Designing a minibinder for NH(3)-dependent NAD(+) synthetase

The surface to be covered on this Pseudomonadota enzyme, NH(3)-dependent NAD(+) synthetase, comprises a strand edge, a helix bearing polar side chains, and a largely hydrophobic patch of helices and loops. All structures and binding outcomes here are computed predictions, not measurements.

Target sequence: MAVDAQCEALSASGLIIADPDVEVFTVGNMKARQRMFAQYAIAGAQDSLVIGTDQAAEALMGFFTKHGDGAADLVPLRGVTKRRVRALGIMLGAPARLITKGPTADLASLQPLRPDEEALGVTYDEIDDFLEGLRVRPDALATILKQYDATAHKCAEPAAPMPASQVRAPAPP

Starting binder: MSRSRRRRRRRLRRMSAELAEAIIKAIFKIIFNGDNSFVIYIVGDKLLLKVKEFEKLAERLGIP

In silico complex, binder last:
């Protein structure tokens, strides 16, 4: 596998990852990026755009590999909650088996595996509540804000120098 | 150099809610009905949409 060959090359060059959790995370990101290579190679060969299927919850919580499954040319669902995606599916006549609760109730069959709600300590319903401006329990709110702060860089454009002549004037109302 | 690719990227950066909804509807129609007025490839967790089909949607909606 290409990932295995890459791991062997990195090890041969002296990369050592002592923490097993860091190793799993690193290899997982490599796998997502290998999929991204294939996706963009096919898109280029077929004169196509890559459509991401991530929704607002993934963007808020950083549930994607930067420059991996987060890479896309179009992200039509990025500002849409999972509830709203399910509602759109119902309105557009999606079969009931695709609208059932959990990851399969939306376009989830086309999305990567998402973190288990137990591992996060918050549910996707609570994440959607926060995204819609509704009240969430204090522990869920704290977790969401911490996760957002830690991962917000994944959605940002690369940092670039701001030219001195473009020091920003106050934005108009 | 692909000038049409740069123009497509400008549209992507300014995608209106109407264009986003039209793309979502087209994707749902293809996936759920099996009838395909667009050419879409499924590659892992991504969908690939032909540039010509994207341009048809933008023109239909009057979006630059």
């Amino acid at each position: 596998m290409a990932v295995d060959a890459q791991c062997e090359a990195l090890s041969a060059s002296g990369l050592i990852i002592a923490d097993p959790d860091v190793e799993v995370f690193t290899v997982g990101n490599m796998k997502a990026r290998q999929r991204m290579f294939a996706q963009y190679a096919i898109a280029g060969a077929q004169d196509s755009l890559v459509i991401g299927t991530d929704q607002a919850a993934e963007a808020l919580m950083g549930f994607f590999t930067k420059h991996g499954d987060g890479a896309a040319d179009l992200v039509p669902l990025r500002g849409v909650t999972k509830r709203r995606v399910r509602a759109l599916g119902i309105m557009l006549g999606a079969p009931a088996r695709l609208i059932t609760k959990g990851p399969t109730a939306d376009l989830a069959s086309l999305q990567p595996l998402r973190p288990d709600e137990e591992a996060l300590g918050v549910t996707y319903d609570e994440i959607d509540d926060f995204l819609e401006g509704l009240r969430v329990r204090p522990d869920a709110l704290a977790t969401i804000l911490k996760q957002y702060d830690a991962t917000a860089h994944k959605c940002a454009e690369p940092a670039a120098p701001m030219p001195a002549s473009q020091v920003r004037a106050p934005a108009p109302p | 150099m692909s000038r049409s690719r740069r123009r497509r990227r400008r549209r992507l950066r300014r995608m209106s809610a109407e264009l986003a909804e039209a793309i979502i509807k087209a994707i749902f129609k293809i996936i759920f009905n099996g009838d395909n007025s667009f050419v879409i490839y499924i590659v892992g967790d991504k969908l690939l949409l032909k540039v010509k089909e994207f341009e048809k949607l933008a023109e239909r909606l009057g979006i630059p």

The binder's second strand pairs with the target strand at Leu49 and Ile51, while its second helix covers target Pro76, Leu88 and Leu92. Each design mutates the running best, initially the starting binder, and its mutations carry forward only if it scores higher.

1. Problem: What happens on mutating arginine 9 to asparagine, phenylalanine 32 to alanine and lysine 50 to aspartate? Arg9 has no stable contact, Phe32 rests on target Ala94, Pro95 and Leu98, and Lys50 hydrogen-bonds to the target's Gln46 backbone. Solution: The design scores below the start, with no reliable pose. Lost hydrophobic bulk or repulsion from target Asp47 could be responsible.

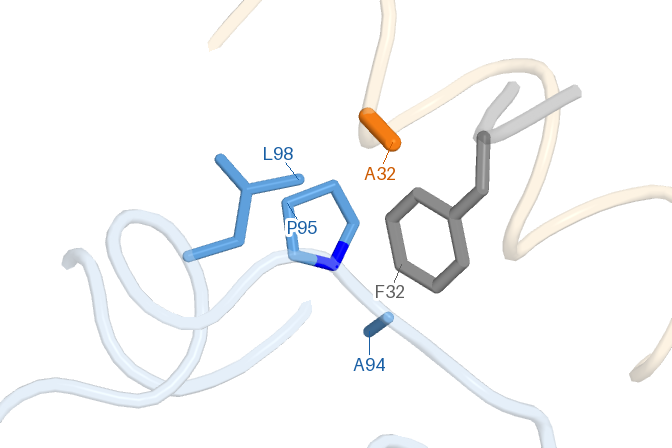
Phenylalanine 32 (gray, old) to alanine (orange, new), overlaid on the earlier pose, with target Ala94, Pro95 and Leu98 in blue. Here and below, any dashes link polar atoms that lie close in one sampled model; the discussion ignores those that don't recur across predictions.

2. Problem: How do isoleucine 31 to leucine and leucine 47 to serine fare? Ile31 grazes target Leu107, while Leu47 pairs backbones with target Ile51 and packs against it and Thr53. Solution: This design scores below the start and cannot be placed confidently. Serine is probably too small and polar to cover the target strand.

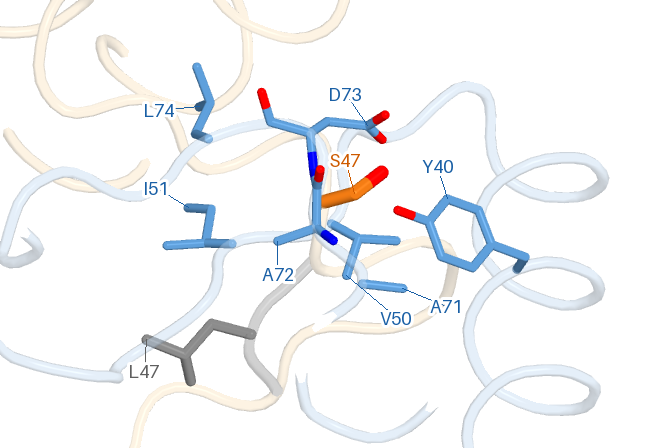
Leucine 47 to serine, overlaid on the earlier pose, near target Val50, Ile51 and Leu74.

3. Problem: Binder Ile23 lies against target Pro76, and binder Phe54 against target Leu49 and Leu74. What follows from isoleucine 23 to histidine and phenylalanine 54 to tyrosine? Solution: The pair scores below the start, leaving the pose uncertain. Both add polar groups at hydrophobic contacts, where burial may be costly.

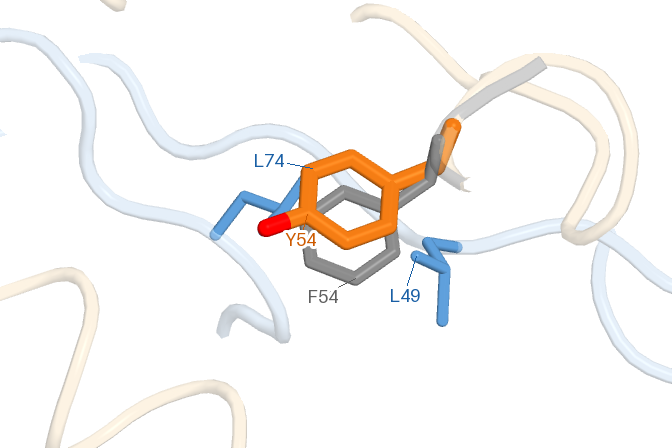
Phenylalanine 54 to tyrosine, with target Leu49 and Leu74.

4. Problem: What about isoleucine 42 to proline with leucine 47 to phenylalanine? Binder Ile42, in the first strand, has no lasting contact, while Leu47 covers target Ile51 and Thr53. Solution: Scoring far above the start, this becomes the running best. Phe47 keeps the strand pairing and packing, and Pro42 stays off the interface. Binder Ile23 gains target Ile51, and binder Phe32 gains target Gly89 and Leu92. The ring may fill the space better, though proline could also help by reshaping the binder.

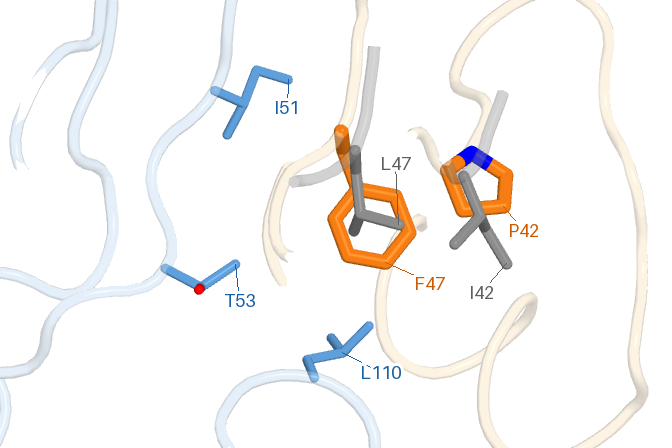
Leucine 47 to phenylalanine and isoleucine 42 to proline, with target Ile51, Thr53 and Leu110.

5. Problem: What comes of isoleucine 27 to tyrosine, aspartate 45 to glutamine and leucine 49 to valine? Ile27 brushes target Ile51 and Leu110. Asp45 forms a salt bridge with target Arg35 and hydrogen bonds with Gln39 and Thr53, close to the like-charged Asp69. Binder Leu49 pairs with target Leu49 and touches Ile51. Solution: The design scores far below the running best, without a dependable pose. Glutamine cannot keep the salt bridge, and tyrosine may crowd the interface.

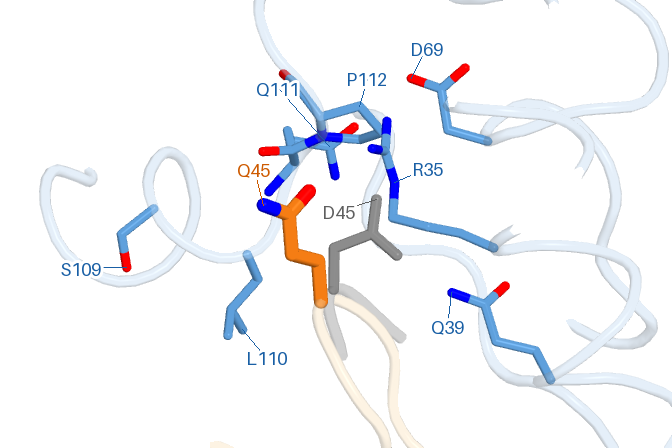
Aspartate 45 to glutamine, with target Arg35, Gln39 and Asp69.

6. Problem: Binder Met15 reaches target Leu74 and Pro76 from a loop, and binder Phe47 covers target Ile51 and Thr53. How do methionine 15 to tyrosine and phenylalanine 47 to valine compare? Solution: They score far below the running best. Tyr15 makes no stable contact, and Val47 keeps only the backbone pairing, suggesting that pairing needs support from side-chain packing.

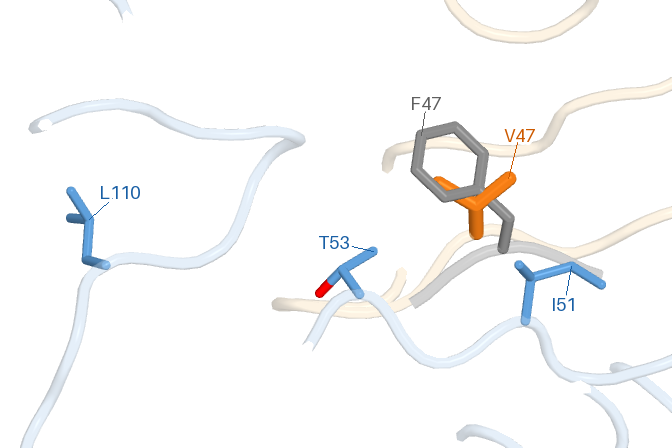
Phenylalanine 47 to valine, with target Ile51, Thr53 and Leu110.

7. Problem: What is the effect of isoleucine 23 to threonine and phenylalanine 54 to valine? Ile23 meets target Ile51 and Pro76, and Phe54 meets target Leu49 and Leu74. Solution: The result scores far below the running best, with no trustworthy pose. Both side chains shrink, probably leaving hydrophobic target surface poorly covered.

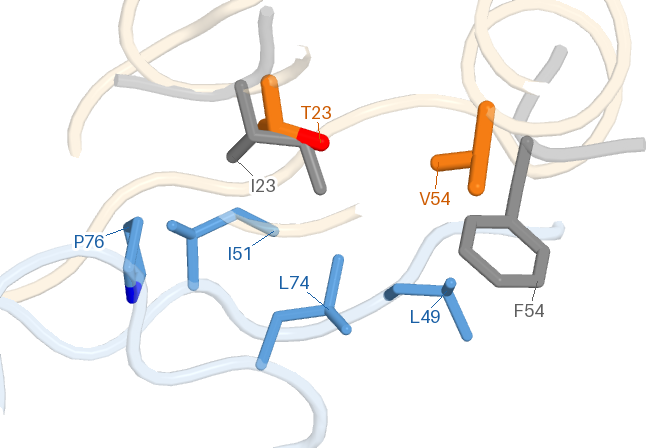
Isoleucine 23 to threonine and phenylalanine 54 to valine, with target Leu49, Ile51, Leu74 and Pro76.

8. Problem: In the binder's second helix, Ile27 skims target Ile51 and Leu110, while Phe28 sits among target Leu88, Gly89, Leu92 and Leu107. What do isoleucine 27 to alanine and phenylalanine 28 to histidine do? Solution: The design scores far below the running best. Ala27 loses contact. His28 hydrogen-bonds to the target backbone at Leu92 and Ala94 but leaves Leu88 and Leu107. The new bonds apparently do not repay the lost hydrophobic packing.

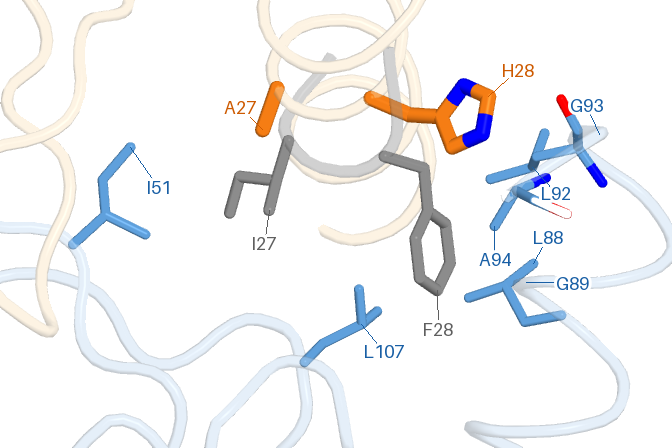
Phenylalanine 28 to histidine and isoleucine 27 to alanine, with target Ile51, Leu88, Leu92 and Ala94.

9. Problem: How does isoleucine 27 to serine fare with tyrosine 41 to tryptophan? Ile27 lightly touches target Ile51 and Leu110, and Tyr41 hydrogen-bonds to target Ser48. Solution: This scores below the running best. Ser27 loses contact, and Trp41 leans on target Gln46 without the hydrogen bond. The salt bridge to target Arg35 also disappears, which may contribute.

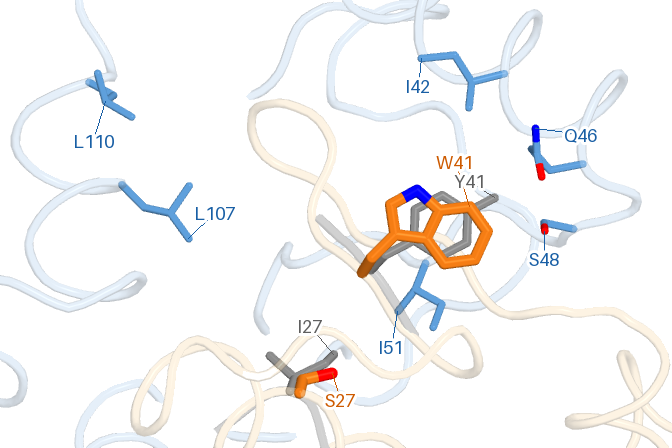
Tyrosine 41 to tryptophan and isoleucine 27 to serine, with target Gln46, Ser48 and Ile51.

10. Problem: What follows from phenylalanine 28 to isoleucine and valine 51 to threonine? Phe28 contacts target Leu88, Gly89, Leu92 and Leu107, while Val51 bonds to the target's Asp47 backbone and touches Ser48 and Leu49. Solution: Together they score below the running best. Ile28 retains only target Leu88 and Leu92. Thr51 adds hydrogen bonds to target Asp47 but leaves Ser48 and Leu49. Thinner packing is the likely cost.

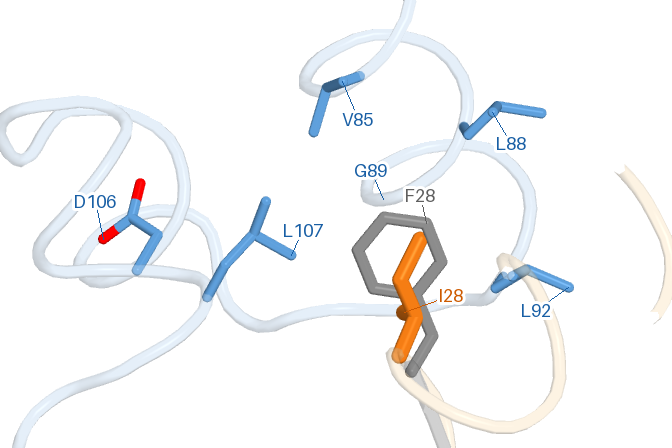
Phenylalanine 28 to isoleucine, with target Leu88, Gly89, Leu92 and Leu107.

11. Problem: What about arginine 13 to leucine, valine 39 to glycine and leucine 49 to isoleucine? Of these, only Leu49 has stable contacts, pairing with target Leu49 and touching Ile51. Solution: The design scores above the running best and replaces it. Ile49 keeps those contacts, and neither Leu13 nor Gly39 gains any. Binder Asp45 adds packing against target Arg35 but loses its bond to Thr53. The contacts do not clearly explain the gain.

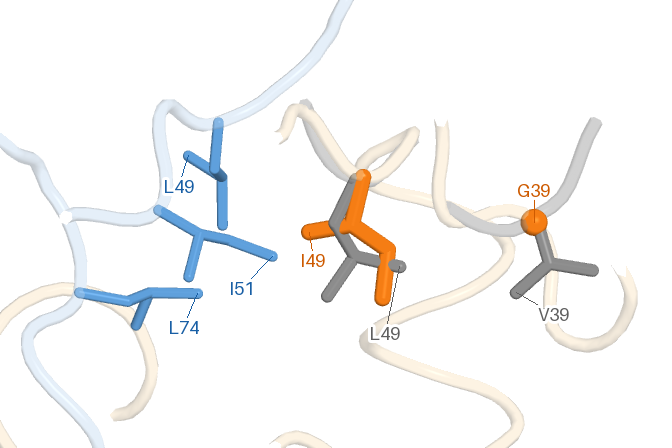
Leucine 49 to isoleucine and valine 39 to glycine, with target Leu49, Ile51 and Leu74.

12. Problem: How do isoleucine 23 to phenylalanine, phenylalanine 32 to tyrosine and phenylalanine 47 to leucine fare? Ile23 touches target Ile51 and Pro76; Phe32 spans the target patch from Gly89 to Leu98; Phe47 meets target Ile51, Thr53 and Leu110. Solution: They score far below the running best, and the pose shifts. Phe23 keeps its partners, Tyr32 retains only target Pro95 and Leu98, and Leu47 trades target Leu110 for Leu107. Binder Ala20 and Ile24 leave target Pro76, so added bulk may displace the helix.

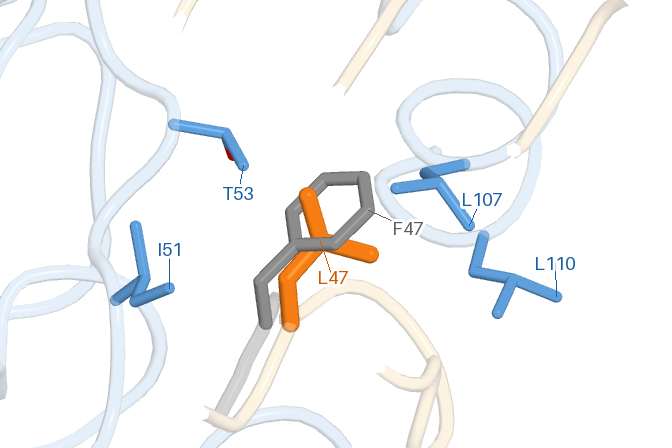
Phenylalanine 47 to leucine, with target Ile51, Thr53, Leu107 and Leu110.

13. Problem: Binder Lys46 lies against target Asp69 and hydrogen-bonds to Gln39 and the backbones of Gly68 and Ala71. Binder Phe54 covers target Leu49 and Leu74. What do lysine 46 to glutamate and phenylalanine 54 to methionine do? Solution: The design scores far below the running best. Glu46 bonds to the target's Thr53 backbone instead, Met54 keeps only target Leu74, and binder Asp45 loses its salt bridge. Another negative charge near target Asp69 probably disrupts this network.

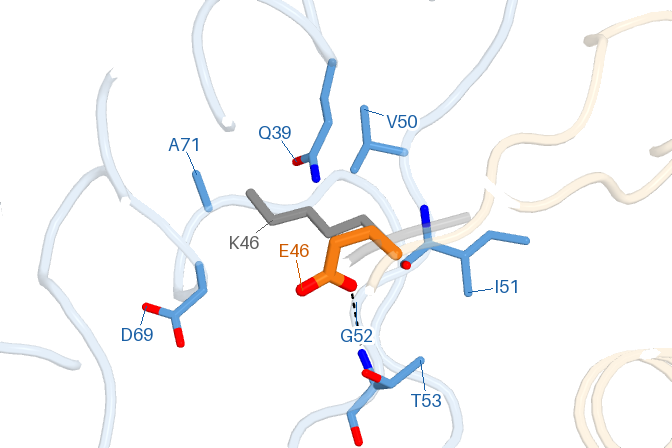
Lysine 46 to glutamate, with target Gln39, Thr53, Asp69 and Ala71.

14. Problem: What comes of arginine 9 to leucine and lysine 50 to glutamine? Arg9 has no lasting contact, and Lys50 grazes target Gln46, Asp47 and Ser48. Solution: This scores above the running best and is carried forward. Leu9 stays off the interface, while Gln50 hydrogen-bonds to the target's Gln46 backbone. Binder Leu13 reaches target Leu49, and binder Asp45 regains its bond to target Thr53. These additions may explain the gain, but neither mutation is tested alone.

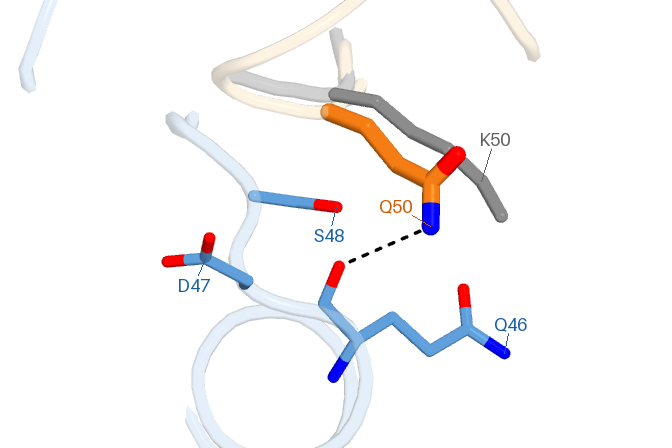
Lysine 50 to glutamine, with target Gln46, Asp47 and Ser48.

15. Problem: What happens with isoleucine 23 to tyrosine and glutamine 50 to methionine? Ile23 rests on target Ile51 and Pro76, and Gln50 bonds to the target's Gln46 backbone. Solution: The pair scores far below the running best and yields no reliable pose. Tyrosine may fit poorly, and methionine's side chain cannot donate the hydrogen bond.

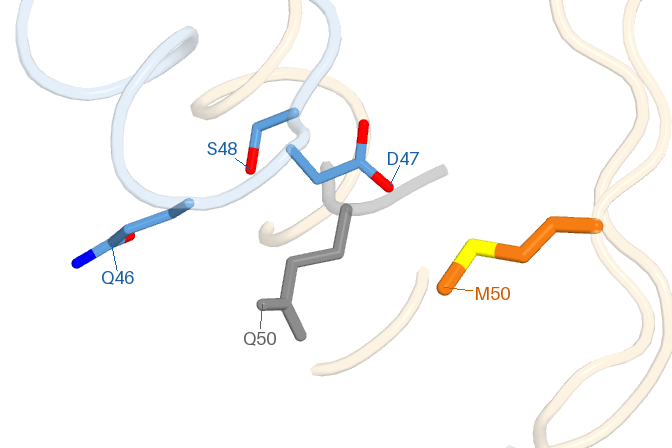
Glutamine 50 to methionine, overlaid on the earlier pose, with target Gln46, Asp47 and Ser48.

16. Problem: Binder Phe32 covers the target patch from Gly89 to Leu98, and binder Tyr41 hydrogen-bonds to target Gln46. How do phenylalanine 32 to methionine and tyrosine 41 to phenylalanine compare? Solution: The design scores about level with the running best, which stays. Met32 keeps target Leu92 and Ala94, and Phe41 loses the bond. Flexible methionine may cover enough of the patch, perhaps helped by binder Ile24 reaching target Leu88.

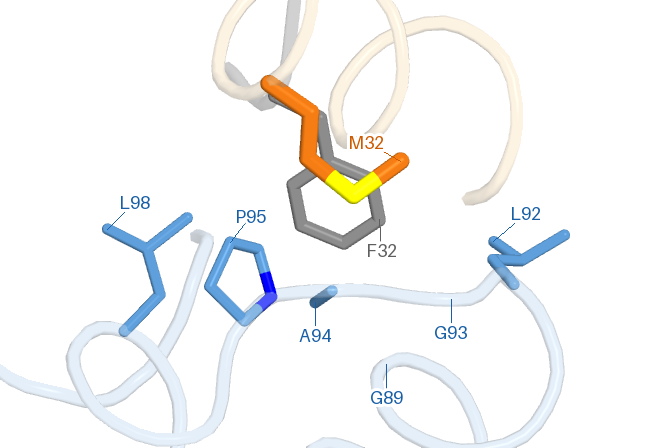
Phenylalanine 32 to methionine, with target Leu92, Ala94, Pro95 and Leu98.

17. Problem: What about isoleucine 27 to leucine, phenylalanine 32 to isoleucine and valine 51 to proline? Ile27 brushes target Ile51; Phe32 covers the same patch; Val51 bonds to the target's Asp47 backbone and touches Leu49. Solution: This scores below the running best. Leu27 still brushes target Ile51, and Ile32 keeps the same partners as methionine did. Pro51 lacks an amide hydrogen and loses the backbone bond, making it a plausible cause.

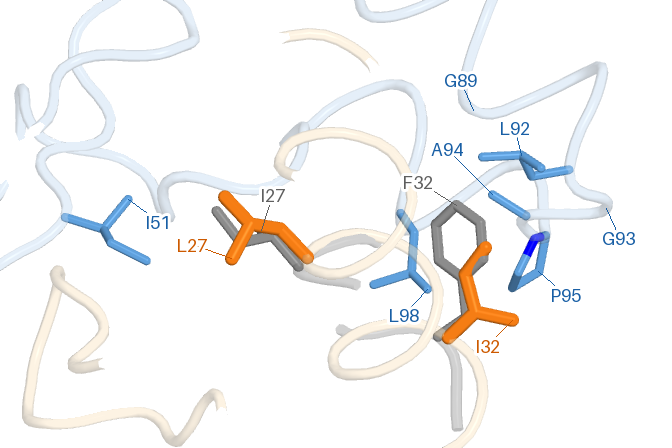
Phenylalanine 32 to isoleucine and isoleucine 27 to leucine, with target Ile51, Leu92 and Ala94.

The best overall is design 14, which also carries the mutations of designs 4 and 11. It scores far above the start, and its interface is predicted with confidence.

Final binder: MSRSRRRRLRRLLRMSAELAEAIIKAIFKIIFNGDNSFGIYPVGDKFLIQVKEFEKLAERLGIP

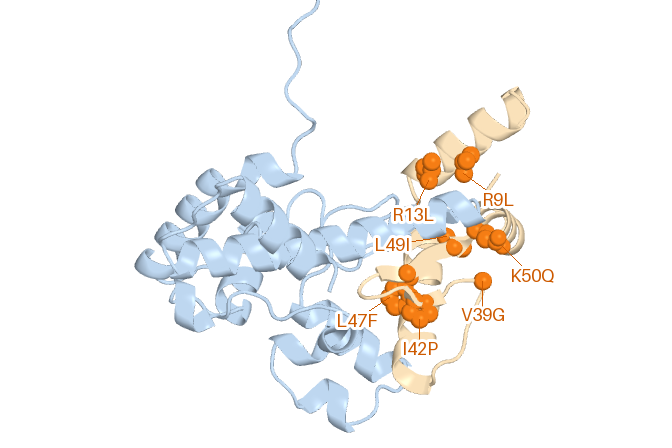
The final complex, with the target pale blue, the binder pale orange and the mutated side chains as orange spheres.

The predictions favor a binder whose positions 47, 49 and 51 pair backbones with target Ile51, Leu49 and Asp47, supported by hydrophobic side chains, best with phenylalanine at 47. They also favor nonpolar cover from binder Met15, Ile23, Ile24 and Phe54 around target Leu74 and Pro76, and from binder Phe28 and Phe32 around target Leu92, although methionine appears tolerated at 32. Among polar contacts, they favor binder Asp45 facing target Arg35, binder Lys46 beside target Asp69, and binder Gln50 bonding to the target's Gln46 backbone.

Because the mutations come in groups, individual effects remain inferences. Still, the predictions disfavor designs with small or polar residues at the hydrophobic positions, aromatic rings at 23, acidic residues at 46 or 50, or proline at 51.